# Shaping a minibinder against ribosomal protein uL29

Target, large ribosomal subunit protein uL29 from Planctomycetota (possibly one domain of it): MIKKSELHKMKDEELVVEAKNLRQKLYELKSAAVTEKLENPRQLGNLRKDIARLLTEKRSRELKGASA

Starting binder, 93 residues: SEEEEDEPVSFEQFEELAEEIFMKYRDRLVYENGMFDDDIIEELIDQWVELADKMWEIAIEDGMTIKEVKKELNKSSKKLLAKMIKAFLKENS

Folding the sequences together gives this model.
């Protein structure tokens, strides 16, 4: 889980890379669930939250830059 | 409508669509309504994840097509956006 303070310190490139890594993990976890029952279904939700946080931080920086 | 979206939505299709819709309604909240507050954005994320999770369960159970999922996600997202704007206005009164 990504904390807000850590998120704000990440470089733009790190936001993109981490989002890609988490998406890959999300797909791998779902693929495993198709063949087996998920032991912790909250893992998918937590990954979605972290991806959403990364996408939103990136967008917020874009909006602030355009406004400035 | 005949060949475009007849098949039940796959997990990958659903996740791509859900992210796309999230970004659309997040931009409306932030951009059109000026809600850059971190706490508001976190609440949107939390609520959206729950909304997406529920929608996926319904989509699997009912065999929903991507067109049907898109329609329902947009409807639910508009509802969520309206609720969040209403809550935000109380802080700005």

## The site

The target offered a helical surface rich in positive charge. Its R23, K30, R48, K49, R53 and R59 surrounded a less polar strip that included I51, A52, L55 and T56, with L26 and Y27 toward one end and K4 and L63 toward the other. The binder lay against it with helices 1 and 2.

Every structure and outcome here was computed, and no affinity was measured. Each variant was built on the running best and compared with it. Substitutions always belong to the binder, and the target's residues are marked as such.

## Helix 2 and its neighbours

For F22M+F36T+D38E+D39H, the model expected binding to fall. M22 kept the phenylalanine's contact with target A52, while E38 traded packing on target K4 for a hydrogen bond to target H8. Positions 36 and 39 had no steady partner before or after. Losing a rigid ring or the charge at 39 may have mattered, but the contacts showed no clear cause.

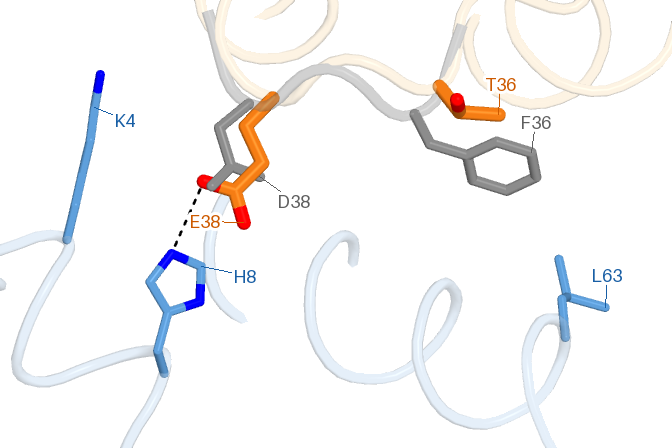
D38E and F36T with target K4, H8 and L63, with old side chains in gray, new ones in orange and target residues in blue. In every panel, a dashed line is a polar contact in that particular model; a bond that most other predictions lack is treated as absent in the text.

With A52V+I60E, the binder was predicted to grip the target better. Neither helix 2 position had made steady contact before. Now the larger V52 packed on target R48, and E60 formed a salt bridge with target K30. Both made chemical sense, since arginine has a nonpolar stem and lysine welcomes an acid, though their shares could not be separated. The pair entered the running best.

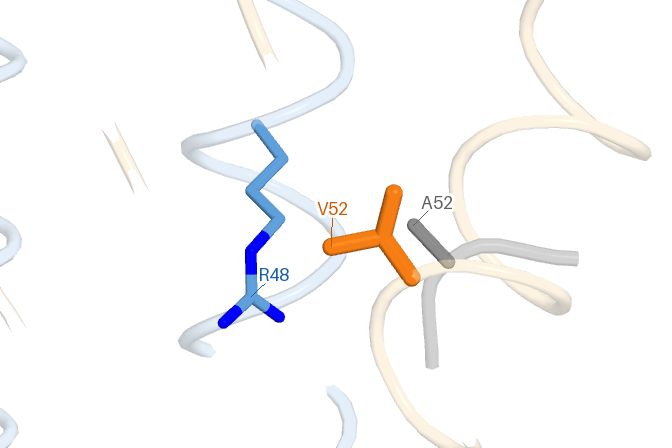
A52V with target R48.

I'd call D27Y+Y31W+I41T+D53Y a heavy loser for predicted binding. The model found no reliable placement for the binder, leaving only the old contacts to read. D27 and D53 had formed salt bridges with target R59 and R48, Y31 had packed on target R59 and L63 and hydrogen-bonded to the backbone of target S60, and I41 had grazed target T56. Removing acids opposite arginines was a plausible cause.

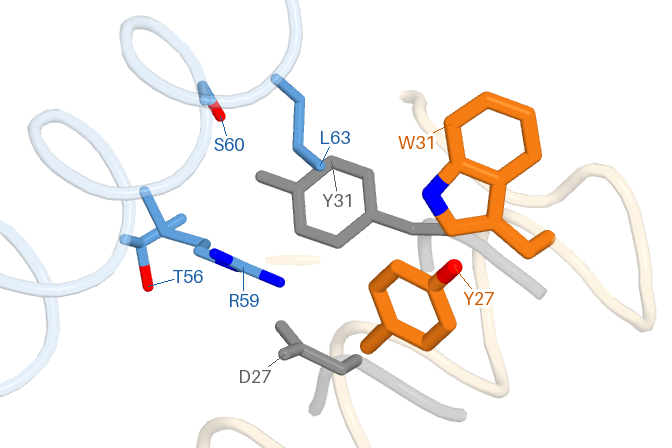
Y31W and D27Y with target T56, R59, S60 and L63.

## Helix 1 and the surrounding surface

For E15T, the model expected binding to rise. In helix 1, E15 had packed on target L26 and Y27 and formed a salt bridge with target R48. T15 kept the Y27 contact and both packed on and hydrogen-bonded to that arginine. Binder R26 also regained a hydrogen bond to the backbone of target L55. A compact polar group apparently fitted better than a long acid, perhaps because binder D53 already supplied a countercharge. T15 was carried forward.

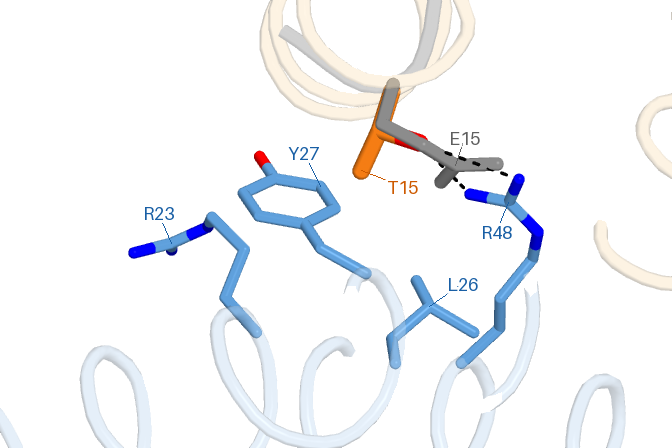
E15T with target R23, L26, Y27 and R48.

With M23L, the modelled grip was about the same. Leucine kept methionine's packing on target L55 and also reached target R59. Nearby, binder R26 exchanged its hydrogen bonds to target L55 and T56 for one to target S60. Either nonpolar side chain seemed adequate, and M23 stayed.

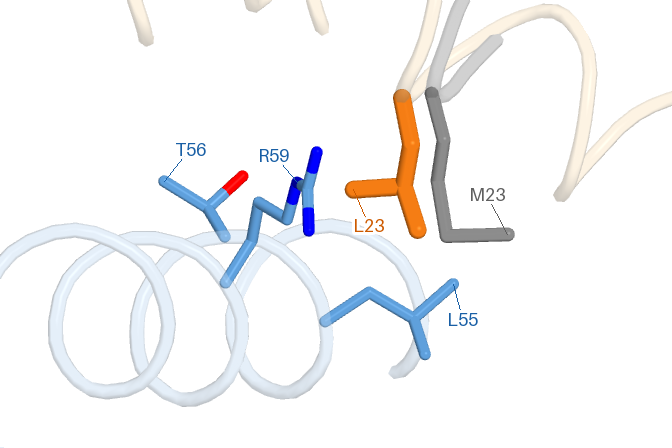
M23L with target L55, T56 and R59.

I'd call E50D neutral for predicted binding. This helix 2 position had no steady target contact with either acid, and its charge was unchanged. The running best kept E50.

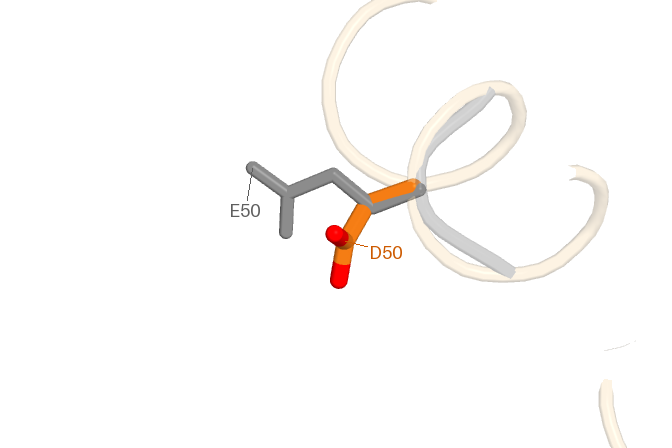
E50D, with no target residue close enough to be drawn.

## Facing target R23, T56 and R59

For E12Q+R26V+E42D+V69A, the model expected binding to fall. Q12 still packed on target Y27, and position 69 in helix 3 remained out of contact. Binder R26 had hydrogen-bonded to target T56 and the L55 backbone and packed on target T56 and R59, whereas valine kept only the T56 packing. Shortening E42 moved its salt bridge from target R53 to target K4. Either loss of reach could have contributed.

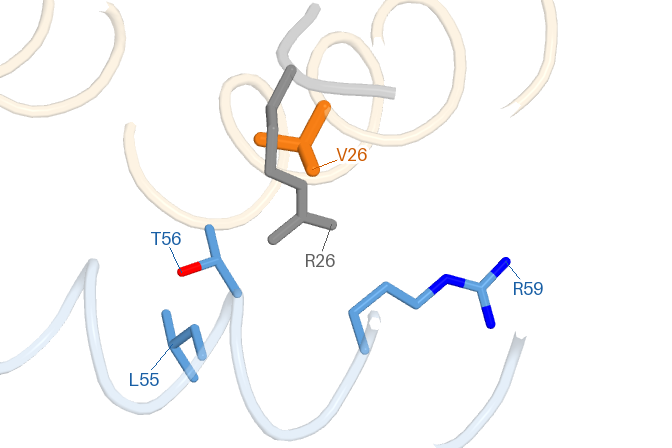
R26V with target L55, T56 and R59.

With E16L+V30M+F36E+L81E, the binder was predicted to grip better. E16 had only brushed target Y27, but L16 packed on target R23. M30 reached target T56, where valine had found no steady partner. E36 in the loop and E81 in helix 3 made no steady contacts, although their charge may have suited so basic a target. No substitution could take sole credit, and all four joined the running best.

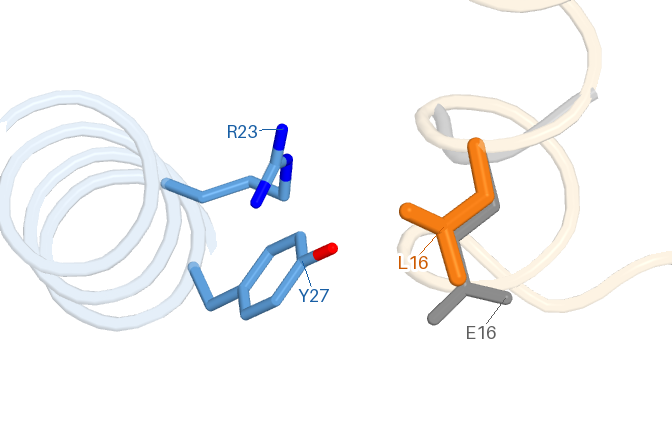
E16L with target R23 and Y27.

I'd call R26L a loser for predicted binding. Leucine still packed on target T56 but gave up the arginine's hydrogen bonds and its contact with target R59, and binder M30 shifted toward target S60 and L63. Having a positive charge beside target R59 might have looked like a flaw. This lone substitution suggested that arginine's reach and hydrogen bonding outweighed any repulsion, and R26 stayed.

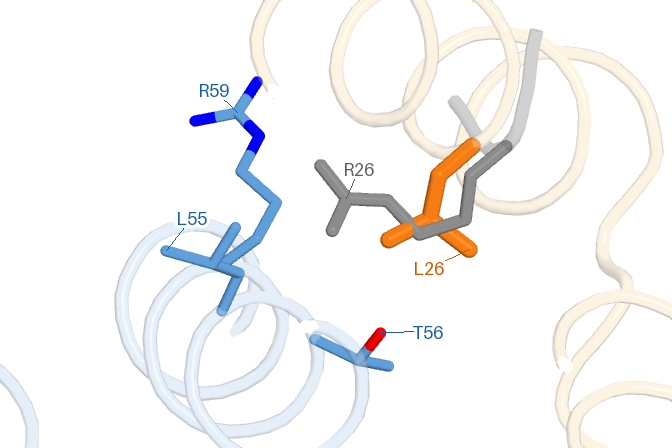
R26L with target L55, T56 and R59.

For L16V+R26Y+I41N+V52D, the model expected binding to fall sharply. The binder shifted on the target. V16 lost the contact with target R23, and N41 lost a faint one with target T56. Y26 packed on target T56 and R59 and hydrogen-bonded to the T56 backbone, but no longer to target L55. D52 replaced packing on target R48 with a salt bridge, which did not rescue the variant and may have crowded negative charge beside binder D53.

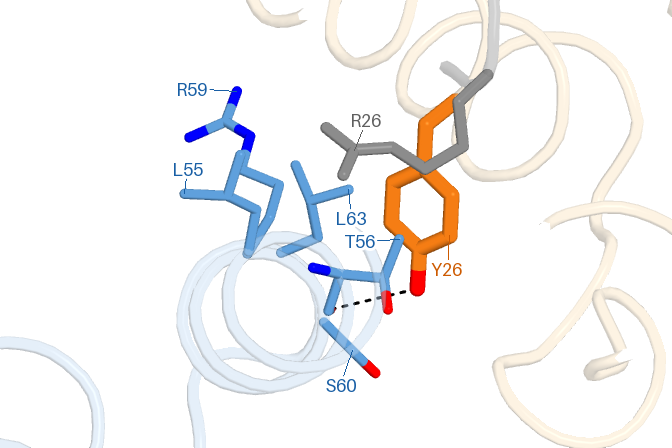
R26Y with target L55, T56, R59, S60 and L63.

With L16F+E19V+D27E+V52D, the predicted grip was far worse. No trustworthy arrangement of the complex emerged. Previously, E19 had packed on target R23, I51 and L55 and formed a salt bridge with that arginine, which valine could not do. L16, D27 and V52 had met target R23, R59 and R48, respectively. V52D had now appeared in two large drops, as had changes to L16, but neither was isolated.

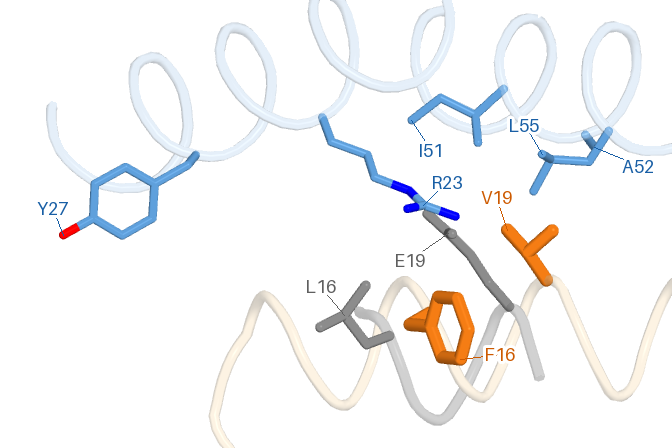
E19V and L16F with target R23, Y27, I51, A52 and L55.

I'd call M23L+W48F neutral for predicted binding. L23 again packed on target L55 and R59, and binder R26 again switched its hydrogen bonding to target S60. Binder M30 lost its contact with target T56 at no evident net cost. W48 in helix 2 had only skimmed target R48 and A52, which probably explained why a smaller ring with no steady contact was tolerated. Neither substitution was kept.

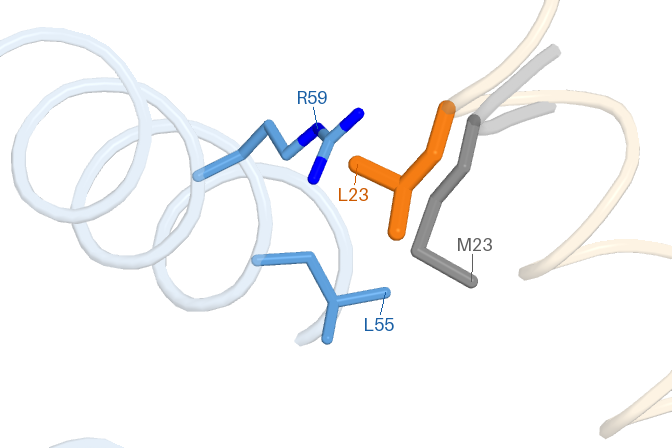
M23L with target L55 and R59.

For E19D+F22T+R26K+V49I, the model expected binding to fall. D19 held the salt bridge with target R23 but lost packing on it and on target I51. T22 scarcely reached target A52, and I49 lost valine's contact with target G45. K26 remained close to target R59 without making arginine's hydrogen bonds. Keeping the charges was not enough, which suggested that side-chain shape mattered too.

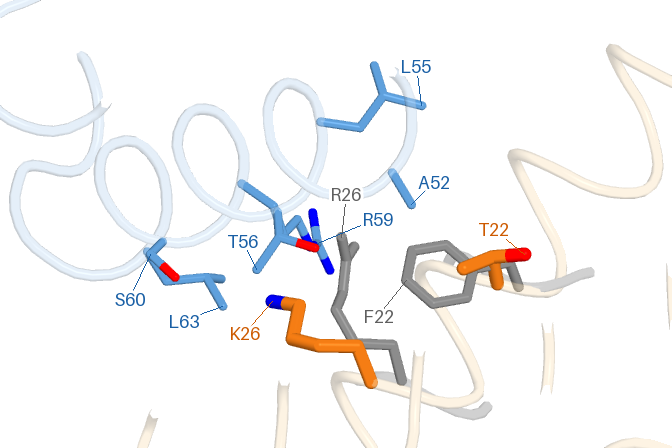
R26K and F22T with target A52, L55, T56, R59, S60 and L63.

## The rim and the centre

With N33H+K71E, the modelled grip was about the same. Position 33 in helix 1 and position 71 in helix 3 had no steady target contacts before or after. Extra negative charge away from the interface was evidently no guarantee of a gain, and the running best stood.

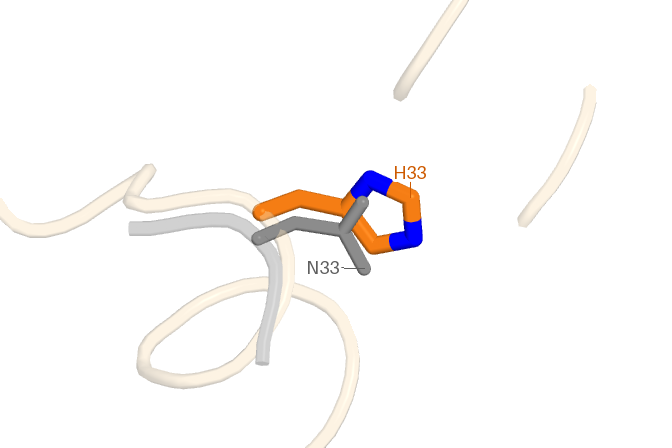
N33H, with no target residue close enough to be drawn.

I'd call D27T a loser for predicted binding. D27 in helix 1 had packed on target R59 and formed a salt bridge with it, while threonine merely grazed target R59 and L63. Binder R26 also lost its hydrogen bonds to target L55 and T56. The aspartate probably both paired with the target's arginine and steadied the binder's own beside it, so D27 stayed.

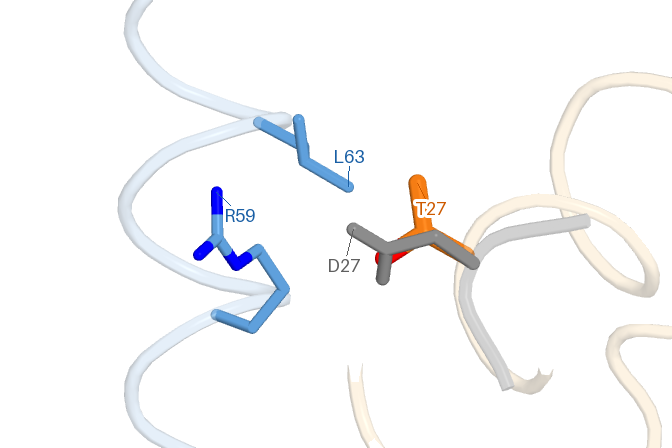
D27T with target R59 and L63.

For I45W, the model expected binding to fall. In the middle of helix 2, I45 had packed on target K49, A52 and R53. Tryptophan lost the R53 contact, and binder V49 came away from target R48, with further losses at binder R26 and D38. The large ring probably fitted poorly enough to disturb its neighbours, and I45 was retained.

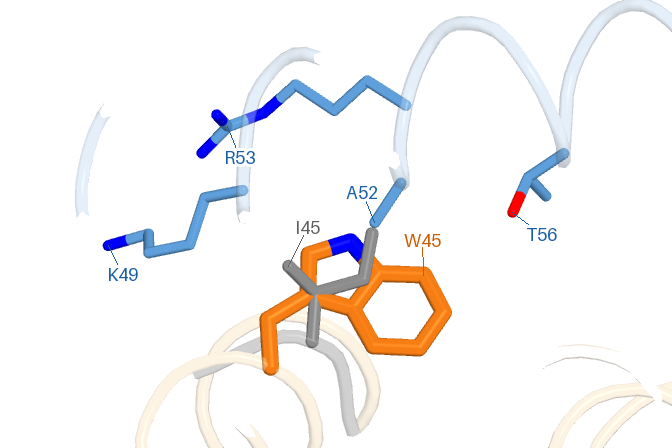
I45W with target K49, A52, R53 and T56.

With D38E, the predicted grip was about the same. Both acids packed on target K4 and formed a salt bridge with it. A flexible lysine at the rim could presumably accommodate either length, which also made D38E a less likely cause of the first variant's decline. D38 stayed.

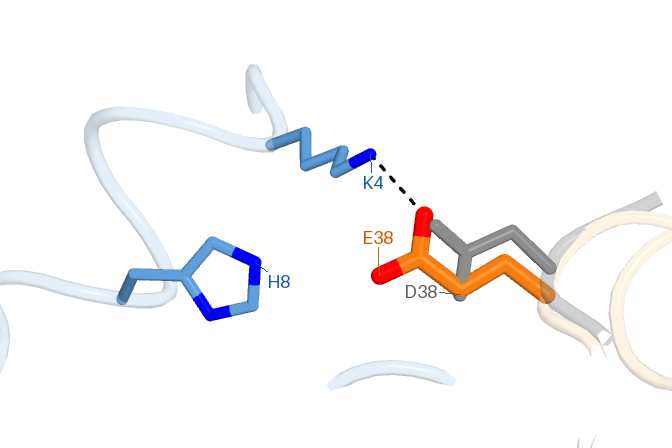
D38E with target K4 and H8.

I'd call L16E+D27S a loser for predicted binding. Restoring E16 exchanged packing on target R23 for a glancing contact with target Y27. S27 hardly touched target R59 and could not form the salt bridge. The result echoed D27T, so it did not establish how much L16 contributed. Neither substitution was kept.

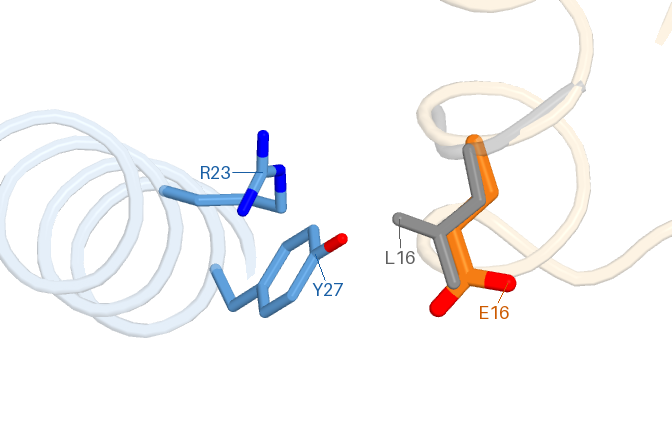
L16E with target R23 and Y27.

## What uL29 wants from a binder

The best design carried E15T+E16L+V30M+F36E+A52V+I60E+L81E. Its predicted binding was far better than that of the starting binder, and the model was confident in its interface.

Final binder: SEEEEDEPVSFEQFTLLAEEIFMKYRDRLMYENGMEDDDIIEELIDQWVELVDKMWEIAEEDGMTIKEVKKELNKSSKKLEAKMIKAFLKENS

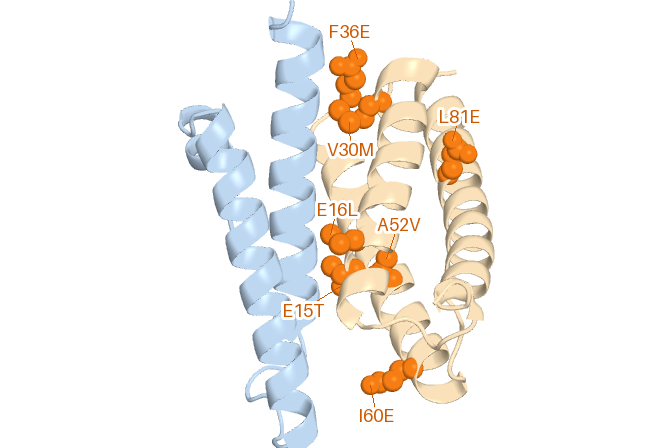
The final complex, with the target in pale blue, the binder in pale orange and side chains that differ from the start as orange spheres.

The predictions favored well-fitted nonpolar side chains in the centre: binder F22 and I45 on target A52, methionine or leucine at 23 on target L55, and V49 beside target G45. Binder F11 and W56 covered the end near target K30, though neither was varied. Binder L16, M30 and V52 extended the packing, but each arrived with other substitutions.

Around that centre, the favored design placed acids opposite the target's basic residues. Binder E19 met target R23, D27 met target R59, E42 met target R53, D46 met target K49, D53 met target R48, and E60 met target K30. Either acid served at binder position 38, opposite target K4. Charge matching had limits, however, because the model preferred a compact hydrogen-bonding threonine at binder position 15 and a long arginine at 26.

The clearest things to avoid, on these predictions, were leucine at binder position 26, threonine in place of D27, and a bulky tryptophan at 45. Other replacements of R26 and D27, changes to E19, and aspartate at 52 also accompanied weaker predicted binding, though only in combinations that left their individual costs uncertain.